# Fitting a Nanobody to a TACK Group Phosphoesterase

A tryptophan in a loop marks one part of the binding site on this phosphoesterase from the TACK group of archaea. The site also takes in leucine-rich strands and charged and aromatic residues on helices. The binder was a nanobody of 113 residues. All structures and binding effects described here were computed, and experiments might tell a different story.

Target sequence, possibly one domain of the full protein: MLVMVMSDTHGELDNLKSILPRIREINPDLVVHLGDNYEDAELLRDFPLLRVPGVYESYYSKPEVPNRIILNLSGWLSLLTHSHLRHENDLPWDPDPQDLVRRKAVDLIIHGHTHIPRAELIEGVVYINPGHMKKEDKKGYPPTFSLIEAEEELKVRIIELSGRVMLEKSFTRK

Starting nanobody: DVQLVESGGGLVQPGGSLRLSCAASESISKSRLMAWYRQGPGEQRELVAVITSKGIEIYADSVKGRFTISRDNAKNMVYLLMSNLRPEDTAVYYCNRESPEPWGQGTQVTVSS

Structure prediction before any mutation:
Amino acid sequence: MLVMVMSDTHGELDNLKSILPRIREINPDLVVHLGDNYEDAELLRDFPLLRVPGVYESYYSKPEVPNRIILNLSGWLSLLTHSHLRHENDLPWDPDPQDLVRRKAVDLIIHGHTHIPRAELIEGVVYINPGHMKKEDKKGYPPTFSLIEAEEELKVRIIELSGRVMLEKSFTRK
Amino acid sequence: DVQLVESGGGLVQPGGSLRLSCAASESISKSRLMAWYRQGPGEQRELVAVITSKGIEIYADSVKGRFTISRDNAKNMVYLLMSNLRPEDTAVYYCNRESPEPWGQGTQVTVSS
């Protein structure tokens, strides 16, 4: 399964628009937007889109909009979330990511919020952050997105808009 | 805007089966993803199952092996076949094409022990 992940567009749509032809060429099985902002992903509506809102968005307080999505990606029990940590704006029923880790209820956490590209294994859980899609960010990371090939092996690339691979890692399921 | 009407809910005993239907007001053949969600009392609306235009099926772990999502583009229909129902499956079930709006009214499923 090929999953394309984006996050943290913050109403800056130019970079997102610029990669739409590339998303069509890649033809991913699933497209994910992790919020900031939830409405920015309307540009992705012609793709097989799943999304979650950012923790400060009005959508985050709406019970009909899932703040966290848990699903099985080709055997990888995955959490889609904006923040990989519990947040003060969480609704009472929102799953706590660290509780899921403790209960061994997830293998993979796909998150945004920090604007920092990430692919690492910590205590049996893979963490992936696609980075941000803004023109500039005060933390200095360029705009990026992630491609995840979820099979028996999990292959993760974090890719700059130019097509340059910033990070490439592979993980095996236990 | 596409209008979605869910049906097929009802009262069923544990271990029973139901088939939910979602009728769309417009063609769903261009919808890249169709999904079923559910919301129990005092709970968030949670993703249950996804079917993509390529026919890829993705399930919540809690329903995997018991529920089957399908779509019939010619009839503008999406289905959720639910087997081996449990009390915790009690919820209002909603069909959606991954848009914030519109949501249908949903269909109530009640699994009574």
């Amino acid at each position: 399964m090929l999953v394309m992940v984006m996050s943290d567009t913050h109403g800056e749509l130019d970079n997102l628009k610029s990669i739409l032809p590339r998303i069509r060429e890649i033809n991913p099985d699933l497209v994910v937007h992790l919020g900031d902002n939830y409405e920015d992903a309307e540009l992705l509506r012609d793709f097989p889109l799943l999304r979650v809102p950012g923790v400060y968005e009005s959508y985050y307080s709406k019970p009909e909009v899932p703040n966290r999505i848990i699903l099985n990606l080709s055997g990888w029990l995955s959490l889609l979330t904006h923040s990989h940590l519990r947040h003060e704006n969480d609704l009472p029923w929102d799953p706590d990511p660290q509780d899921l880790v403790r209960r061994k209820a997830v293998d993979l956490i796909i998150h945004g919020h920090t604007h920092i590209p990430r692919a690492e294994l910590i205590e049996g859980v893979v963490y992936i952050n696609p980075g941000h899609m803004k023109k500039e960010d005060k933390k200095g990371y360029p705009p990026t997105f992630s491609l995840i090939e979820a099979e028996e092996e999990l292959k993760v690339r974090i890719i700059e808009l130019s097509g340059r691979v910033m990070l490439e890692k592979s993980f095996t399921r236990k | 805007d596409v209008q979605l009407v869910e049906s097929g809910g009802g009262l069923v005993q544990p271990g029973g089966s139901l088939r939910l239907s979602c009728a769309a007001s417009e063609s769903i053949s261009k919808s890249r993803l169709m999904a079923w969600y559910r919301q129990g009392p005092g709970e968030q609306r949670e993703l249950v199952a996804v079917i993509t235009s390529k026919g890829i099926e993705i399930y919540a772990d809690s329903v995997k092996g018991r529920f089957t999502i399908s779509r019939d583009n010619a009839k503008n229909m999406v289905y959720l076949l639910m087997s081996n129902l449990r009390p915790e499956d009690t919820a209002v079930y909603y069909c959606n094409r991954e848009s914030p709006e519109p949501w249908g009214q949903g269909t109530q499923v009640t699994v009574s022990s």

Residues are numbered sequentially along each chain, not by an antibody scheme. At the start, the nanobody's CDR1 lay on target Asp46, Phe47, Pro48 and Leu50. CDR2 reached from target Asp29 to the strand around Leu71, CDR3 met target Tyr38, Leu49 and Tyr59, and framework Gln44 rested against the target's tryptophan, Trp93. Each candidate was made by mutating the baseline, the best design up to that point, and was compared with it.

## Candidate 1

S99P replaced a CDR3 serine that only grazed target Arg51. The candidate outperformed the starting design in silico and became the baseline. The backbone of Pro99 formed a hydrogen bond to target Tyr38. Proline's ring restricts backbone rotation, so it may have held the loop in a shape suited to this surface.

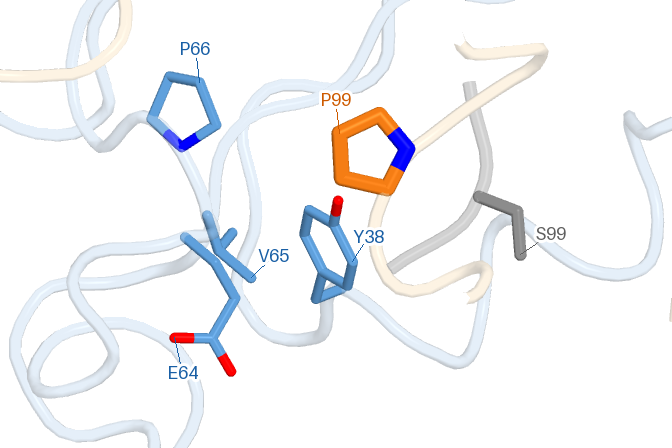
S99P near target Tyr38, Val65 and Pro66, with the old binder overlaid on the new pose, the old side chain gray, the new one orange and target residues blue. In every panel, a dashed line is a polar contact in that particular model; the discussion ignores those that don't recur across predictions.

## Candidate 2

Ile58 in CDR2 packed against a hydrophobic patch formed by target Met1, Leu30, Leu71 and Leu73. I58L, which moves the side chain's branch one carbon outward, was predicted to impair binding, and isoleucine stayed. Leucine touched the same residues, so the contacts did not explain the loss.

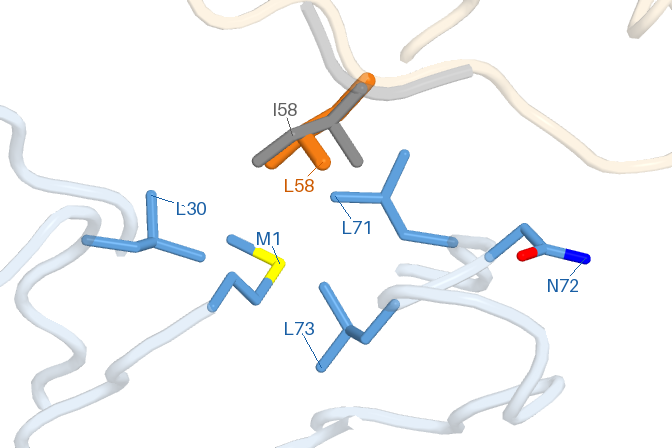
I58L beside target Met1, Leu30, Leu71 and Leu73.

## Candidate 3

S31I, R32Q and E98D were made together. In CDR1, Ser31 had no lasting contact with the target, while Arg32 lay on target Asp46, Phe47 and Pro48 and hydrogen-bonded to the Asp46 backbone. In CDR3, Glu98 formed salt bridges with target Arg45 and Arg51 and packed on Leu49.

The combination was predicted to improve binding, and all three mutations entered the baseline. Ile31 made no steady contact either, and Gln32 kept the packing without the hydrogen bond. Asp98 preserved the salt bridges, though it left target Leu49 and sat near the like-charged Glu42. The nanobody's Pro100 shifted from target Tyr59 to Arg51, and Pro99 lost its bond to target Tyr38. These changes offered no clear explanation, and no single mutation could be credited.

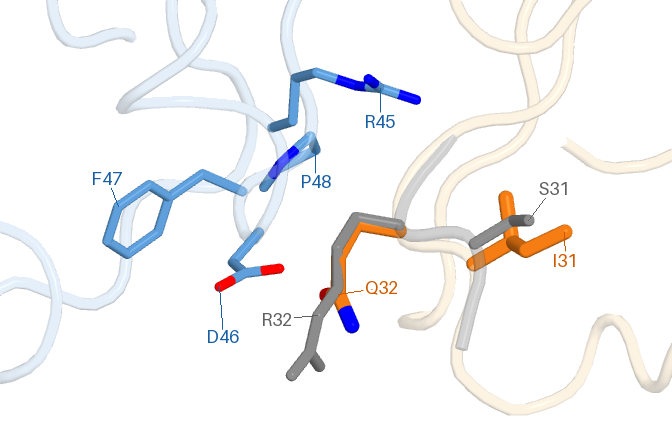
R32Q and S31I near target Asp46, Phe47 and Pro48.

## Candidate 4

D98N removed the charge from the aspartate that paired with target Arg45 and Arg51. Predicted binding was essentially unchanged, and Asp98 was retained. Asn98 hydrogen-bonded to target Arg51, the backbone of Pro99 bonded to target Tyr38 and Arg51, and Pro100 moved back to target Tyr59. The new hydrogen bonds, along with relief from repulsion by target Glu42, may have offset the lost salt bridges.

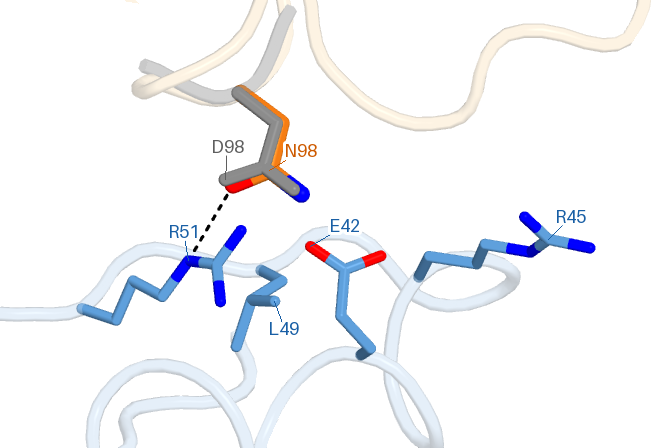
D98N among target Glu42, Arg45, Leu49 and Arg51.

## Candidate 5

I56A shortened a CDR2 side chain that packed against target Asp29. The candidate matched the baseline in silico and was not adopted. Alanine hardly reached Asp29, while the nanobody's Lys54 gained packing on target Asn27. A hydrophobic group against a charged residue had probably contributed little to begin with.

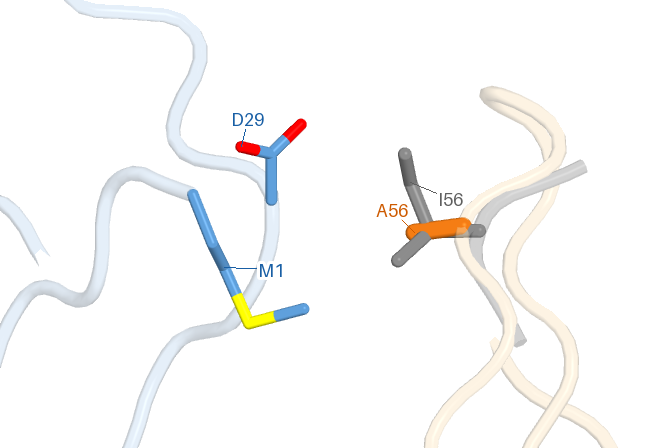
I56A near target Met1 and Asp29.

## Candidate 6

This candidate combined I56V, I58Q and R97K. Ile56 touched target Asp29, Ile58 covered the hydrophobic patch, and Arg97 in CDR3 lay close to the like-charged target Arg45.

It underperformed by a wide margin in silico and was discarded. Val56 and Lys97 behaved much like their predecessors. Gln58, however, kept target Met1 and Leu71 but lost Leu30 and Leu73, and the nanobody's Val50 came away from target Leu50. A polar amide on a hydrophobic surface was the likeliest cause, although this mutation was not tested alone.

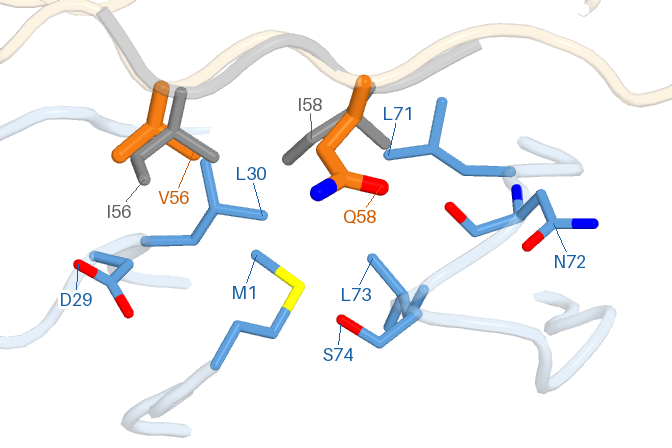
I58Q and I56V near target Met1, Asp29, Leu30, Leu71 and Leu73.

## Candidate 7

Pro100 in CDR3 packed on target Tyr38 and Arg51. Replacing it through P100S was predicted to improve binding, and the candidate became the baseline. Ser100 hydrogen-bonded to target Arg45 and Arg51 and packed on target Tyr59, while the nanobody's Asp98 added packing against target Arg45. This polar corner probably suited a side chain able to form hydrogen bonds, which proline's cannot. Greater backbone freedom may also have helped.

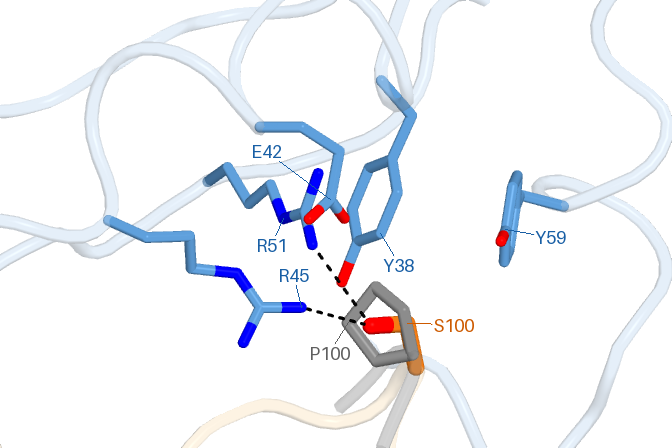
P100S among target Tyr38, Arg45, Arg51 and Tyr59.

## Candidate 8

T52S, R97S and P99Y altered CDR2 and CDR3 together. Thr52 packed on target Pro48, Arg97 sat near target Arg45, and Pro99 now rested on target Val65 and Pro66.

The mutations were predicted to impair binding severely, and none was kept. Ser52 only brushed target Pro48, and Ser97 had no stable contact. Tyr99 lay elsewhere, packing on target Arg45, Leu49 and Arg51 and bonding to the Arg45 backbone. The nanobody's Val50, Lys64 and Asp98 all lost contacts. Exchanging proline for a bulky aromatic residue may have rearranged the loop, but the other mutations could have shared the blame.

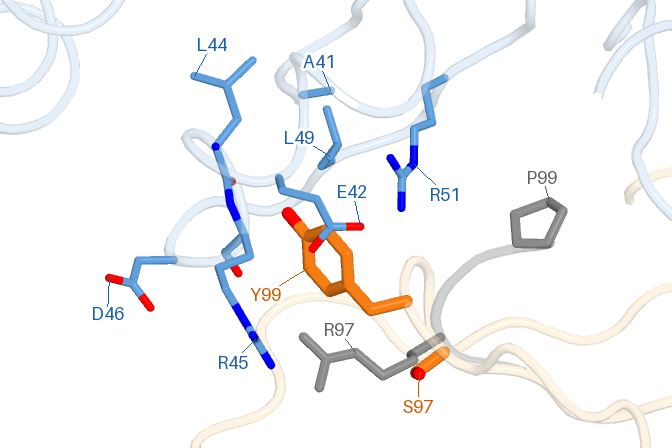
P99Y and R97S near target Arg45, Leu49 and Arg51, with the old binder overlaid on the new pose.

## Candidate 9

Y59R changed a CDR2 tyrosine whose backbone hydrogen-bonded to the backbone of target Asn72. In silico the candidate was level with the baseline, which stood. Arginine kept the bond, as might be expected of a contact that uses no side-chain atoms. In the framework, Leu47 gained packing on target Leu50, and Lys64 lost a hydrogen bond to target Asn72.

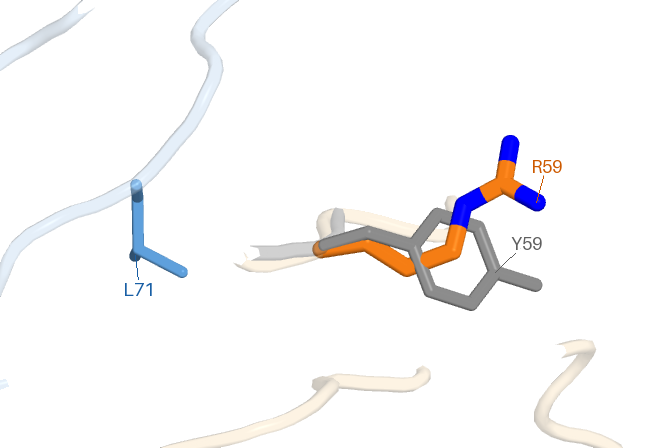
Y59R near target Leu71.

## Candidate 10

R97F put an aromatic ring in place of the positive charge near target Arg45. It made no appreciable difference to predicted binding, so Arg97 remained. Phenylalanine made only glancing contact with Arg45. The apparent repulsion had probably cost little, perhaps because water screened the charges.

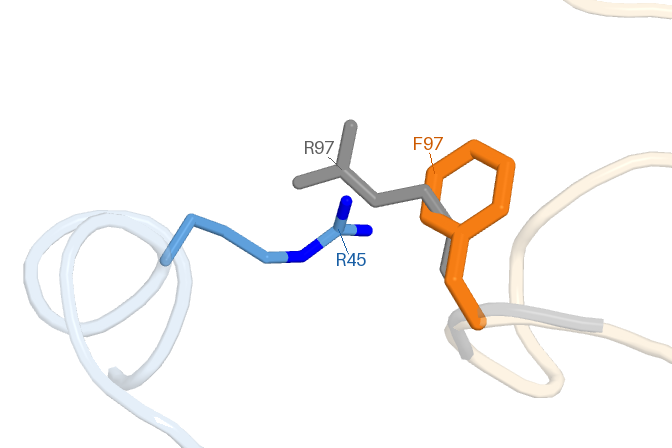
R97F beside target Arg45.

## Candidate 11

Y59F removed the hydroxyl from the nanobody tyrosine that paired with target Asn72 through its backbone. The candidate neither outperformed nor underperformed the baseline in silico and was set aside. The backbone bond survived again, suggesting that the main chain mattered more here than the side chain.

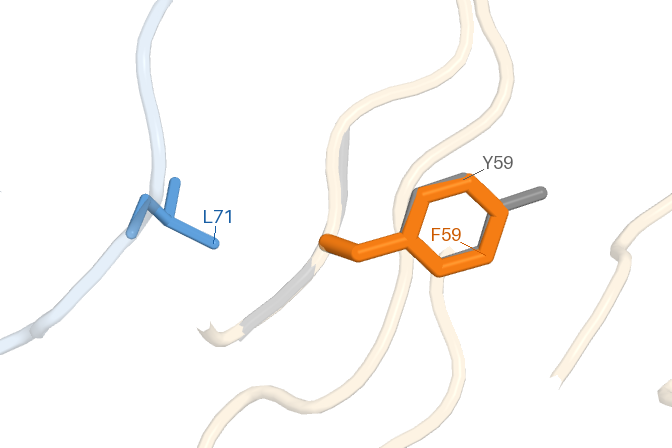
Y59F near target Leu71.

## Candidate 12

I58L was tried on the updated baseline, where Ile58 still covered target Met1, Leu30, Leu71 and Leu73. This time predicted binding held about steady, and isoleucine was retained. Leucine covered the same patch, although the nanobody's Asp61 lost a hydrogen bond to target Asn72 and Asp98 lost its salt bridge to target Arg45. The contacts did not reveal why the result differed from candidate 2, but the cost of this swap seemed to depend on the surrounding sequence.

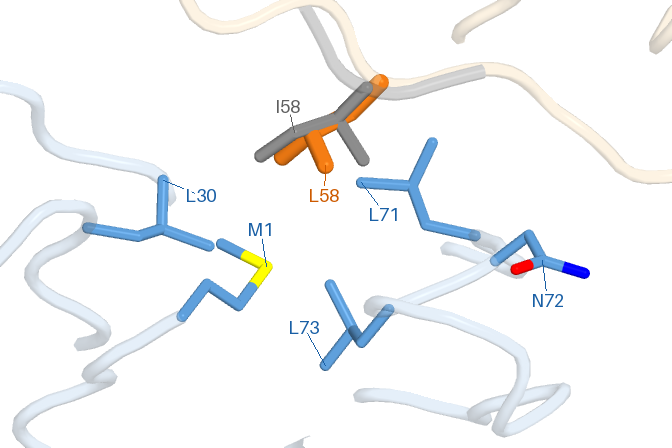
I58L against target Met1, Leu30, Leu71 and Leu73.

## Candidate 13

Asp98 packed on target Arg45 and formed salt bridges with both Arg45 and Arg51. D98A, which removed its carboxylate, performed on a par with the baseline in silico and was not carried forward.

Ala98 packed on target Leu49 and Arg51 and made a backbone-to-backbone hydrogen bond with Arg51. The Pro99 backbone bonded to target Tyr38 and Arg51, and the nanobody's Glu101 paired with target Lys62, while its Val50, Ile58 and Lys64 each gave up some contact. As with asparagine, the loop appeared able to trade salt bridges for backbone hydrogen bonds.

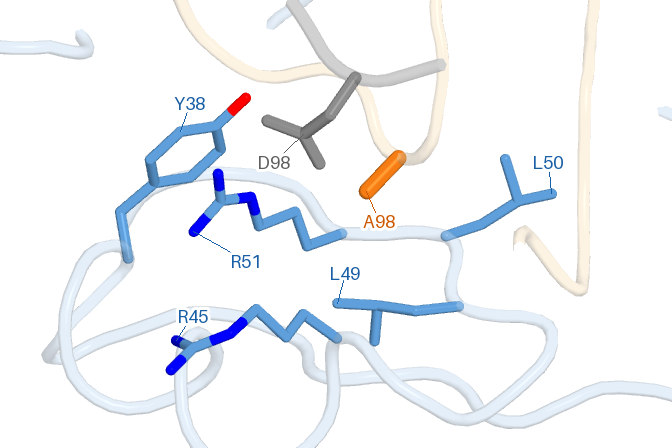
D98A near target Tyr38, Arg45, Leu49 and Arg51.

## Candidate 14

V50L, I58E and D98L came as a set. The nanobody's Val50 packed on target Leu50, Ile58 on the hydrophobic patch, and Asp98 against the target's arginine pair.

The candidate underperformed in silico, leaving the baseline in place. The new leucine at position 50 added contact with target Leu30. Glu58 bonded to the backbone of target Ser74 but lost Leu30 and Leu71, and Leu98 packed on target Arg45 and Leu49 with no salt bridges. The nanobody's Ser100 gained a bond to target Glu42, while Lys64 left target Asn72 and Pro99 left target Val65. A charge on the hydrophobic patch was a plausible cause, echoing candidate 6, though its effect could not be separated from the others.

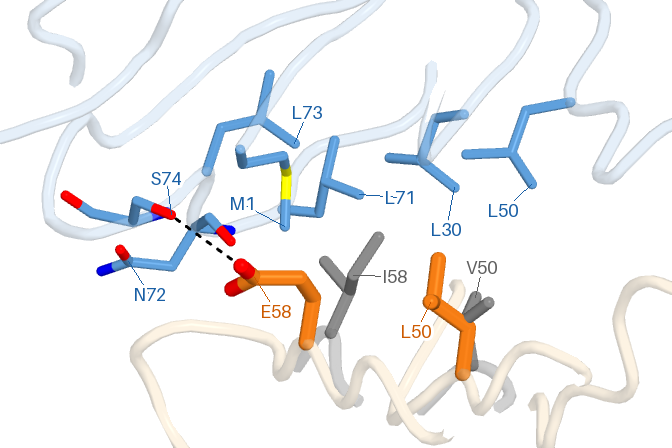
I58E and V50L near target Met1, Leu30, Leu50, Leu71 and Ser74.

## Candidate 15

P99S restored the original serine where proline packed on target Val65 and Pro66. The reversion was predicted to impair binding, so Pro99 stayed. Serine only skimmed target Tyr38 and Pro66, and Ser100 lost its packing on target Tyr59, although Asp98 gained target Leu49. Proline had now done better than serine in two backgrounds with different contacts, which suggested that it worked partly by shaping the loop.

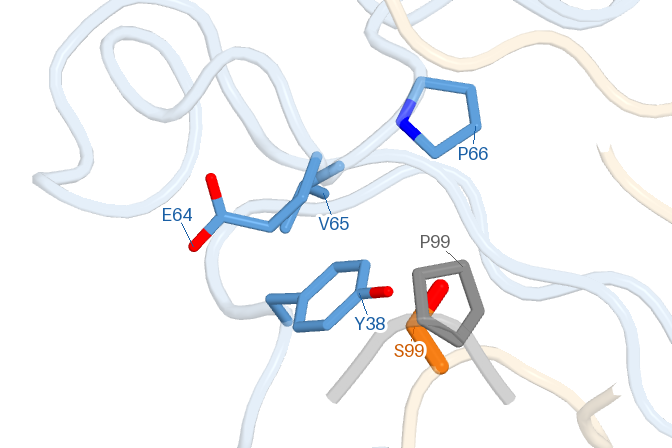
P99S near target Tyr38, Val65 and Pro66.

## Candidate 16

S100W placed the largest side chain where serine bonded to target Arg45 and Arg51 and touched target Tyr59. Predicted binding scarcely moved, and serine was kept. Trp100 spread across target Tyr38, Glu39, Glu42, Arg51 and Tyr59 and hydrogen-bonded to Glu42, while Asp98 lost its packing on target Arg45. The broader contact may simply have balanced the lost bonds to the arginines.

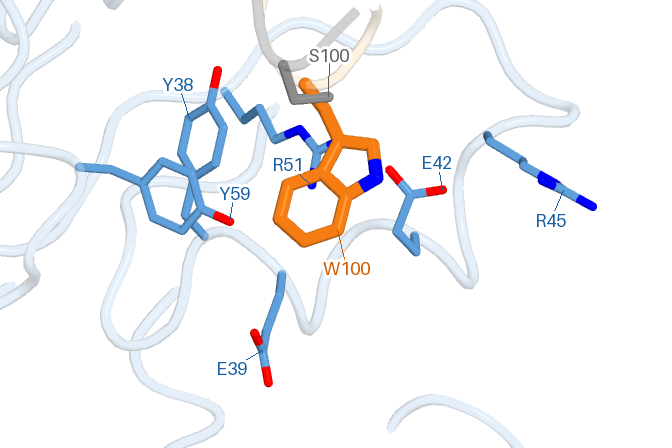
S100W among target Tyr38, Glu39, Glu42, Arg45, Arg51 and Tyr59.

## Candidate 17

Q32W, L33W and K54T were introduced together. Gln32 lay on target Asp46, Phe47 and Pro48, and Leu33 on target Pro48 and Leu50. Lys54 formed a salt bridge with target Asp29 and a hydrogen bond to the backbone of target Asn27.

The candidate fell far below the baseline in silico and was rejected. Trp32 touched only target Asp46, Trp33 moved onto target Phe47, Pro48 and Leu49, and Thr54 hardly reached either of lysine's partners. The nanobody's Ile58 and Ser100 also lost packing, while its Leu47 gained target Leu50. Crowding by adjacent tryptophans, loss of the lysine's polar contacts, or both could have been responsible.

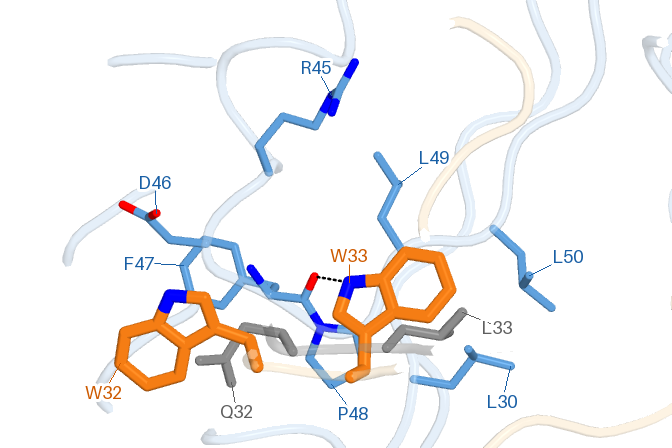
L33W and Q32W along target Asp46, Phe47, Pro48, Leu49 and Leu50.

## The Final Design

The best design overall was candidate 7, carrying S31I, R32Q, E98D, S99P and P100S. It greatly outperformed the starting nanobody in silico, and its interface was modelled with confidence.

Final sequence: DVQLVESGGGLVQPGGSLRLSCAASESISKIQLMAWYRQGPGEQRELVAVITSKGIEIYADSVKGRFTISRDNAKNMVYLLMSNLRPEDTAVYYCNRDPSEPWGQGTQVTVSS

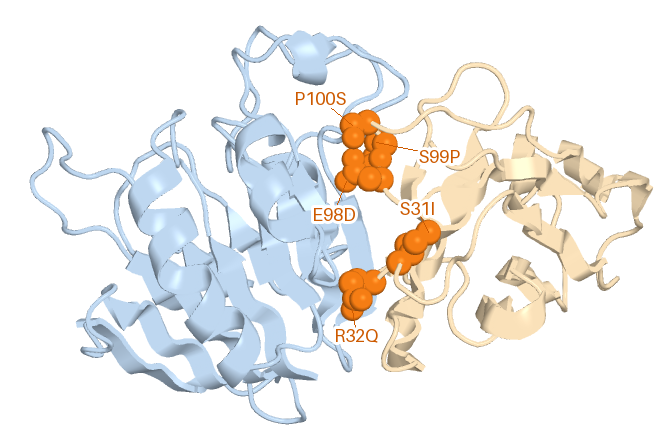
The final complex, with the target pale blue, the nanobody pale orange and side chains that differ from the start shown as orange spheres.

## What the Target Wants from a Binder

The clearest preferences were in CDR3. The predictions favored proline at nanobody position 99, against target Val65 and Pro66. At position 100 they favored a side chain able to hydrogen-bond near target Glu42, Arg45 and Arg51, with serine and tryptophan doing about equally well. Position 98 accepted aspartate, asparagine or alanine, so its salt bridges appeared replaceable.

In CDR2, the predictions favored a branched hydrophobic residue at position 58, most reliably isoleucine, over target Met1, Leu30, Leu71 and Leu73. The nanobody's Gln32, Leu33, Val50 and Thr52 covered the target stretch from Asp46 to Leu50, and its Lys54 paired with target Asp29, though none of these was tested alone. Framework contacts around target Glu64, Pro66 and Trp93 completed the interface and were never mutated. Nanobody positions 56, 59 and 97 tolerated the single mutations tried, with position 59 contributing through its backbone.

The predictions argued against giving up the nanobody's Pro99. Less directly, because the evidence came from combined mutations, they also disfavored polar or charged residues at position 58 and paired tryptophans in CDR1 together with the loss of Lys54.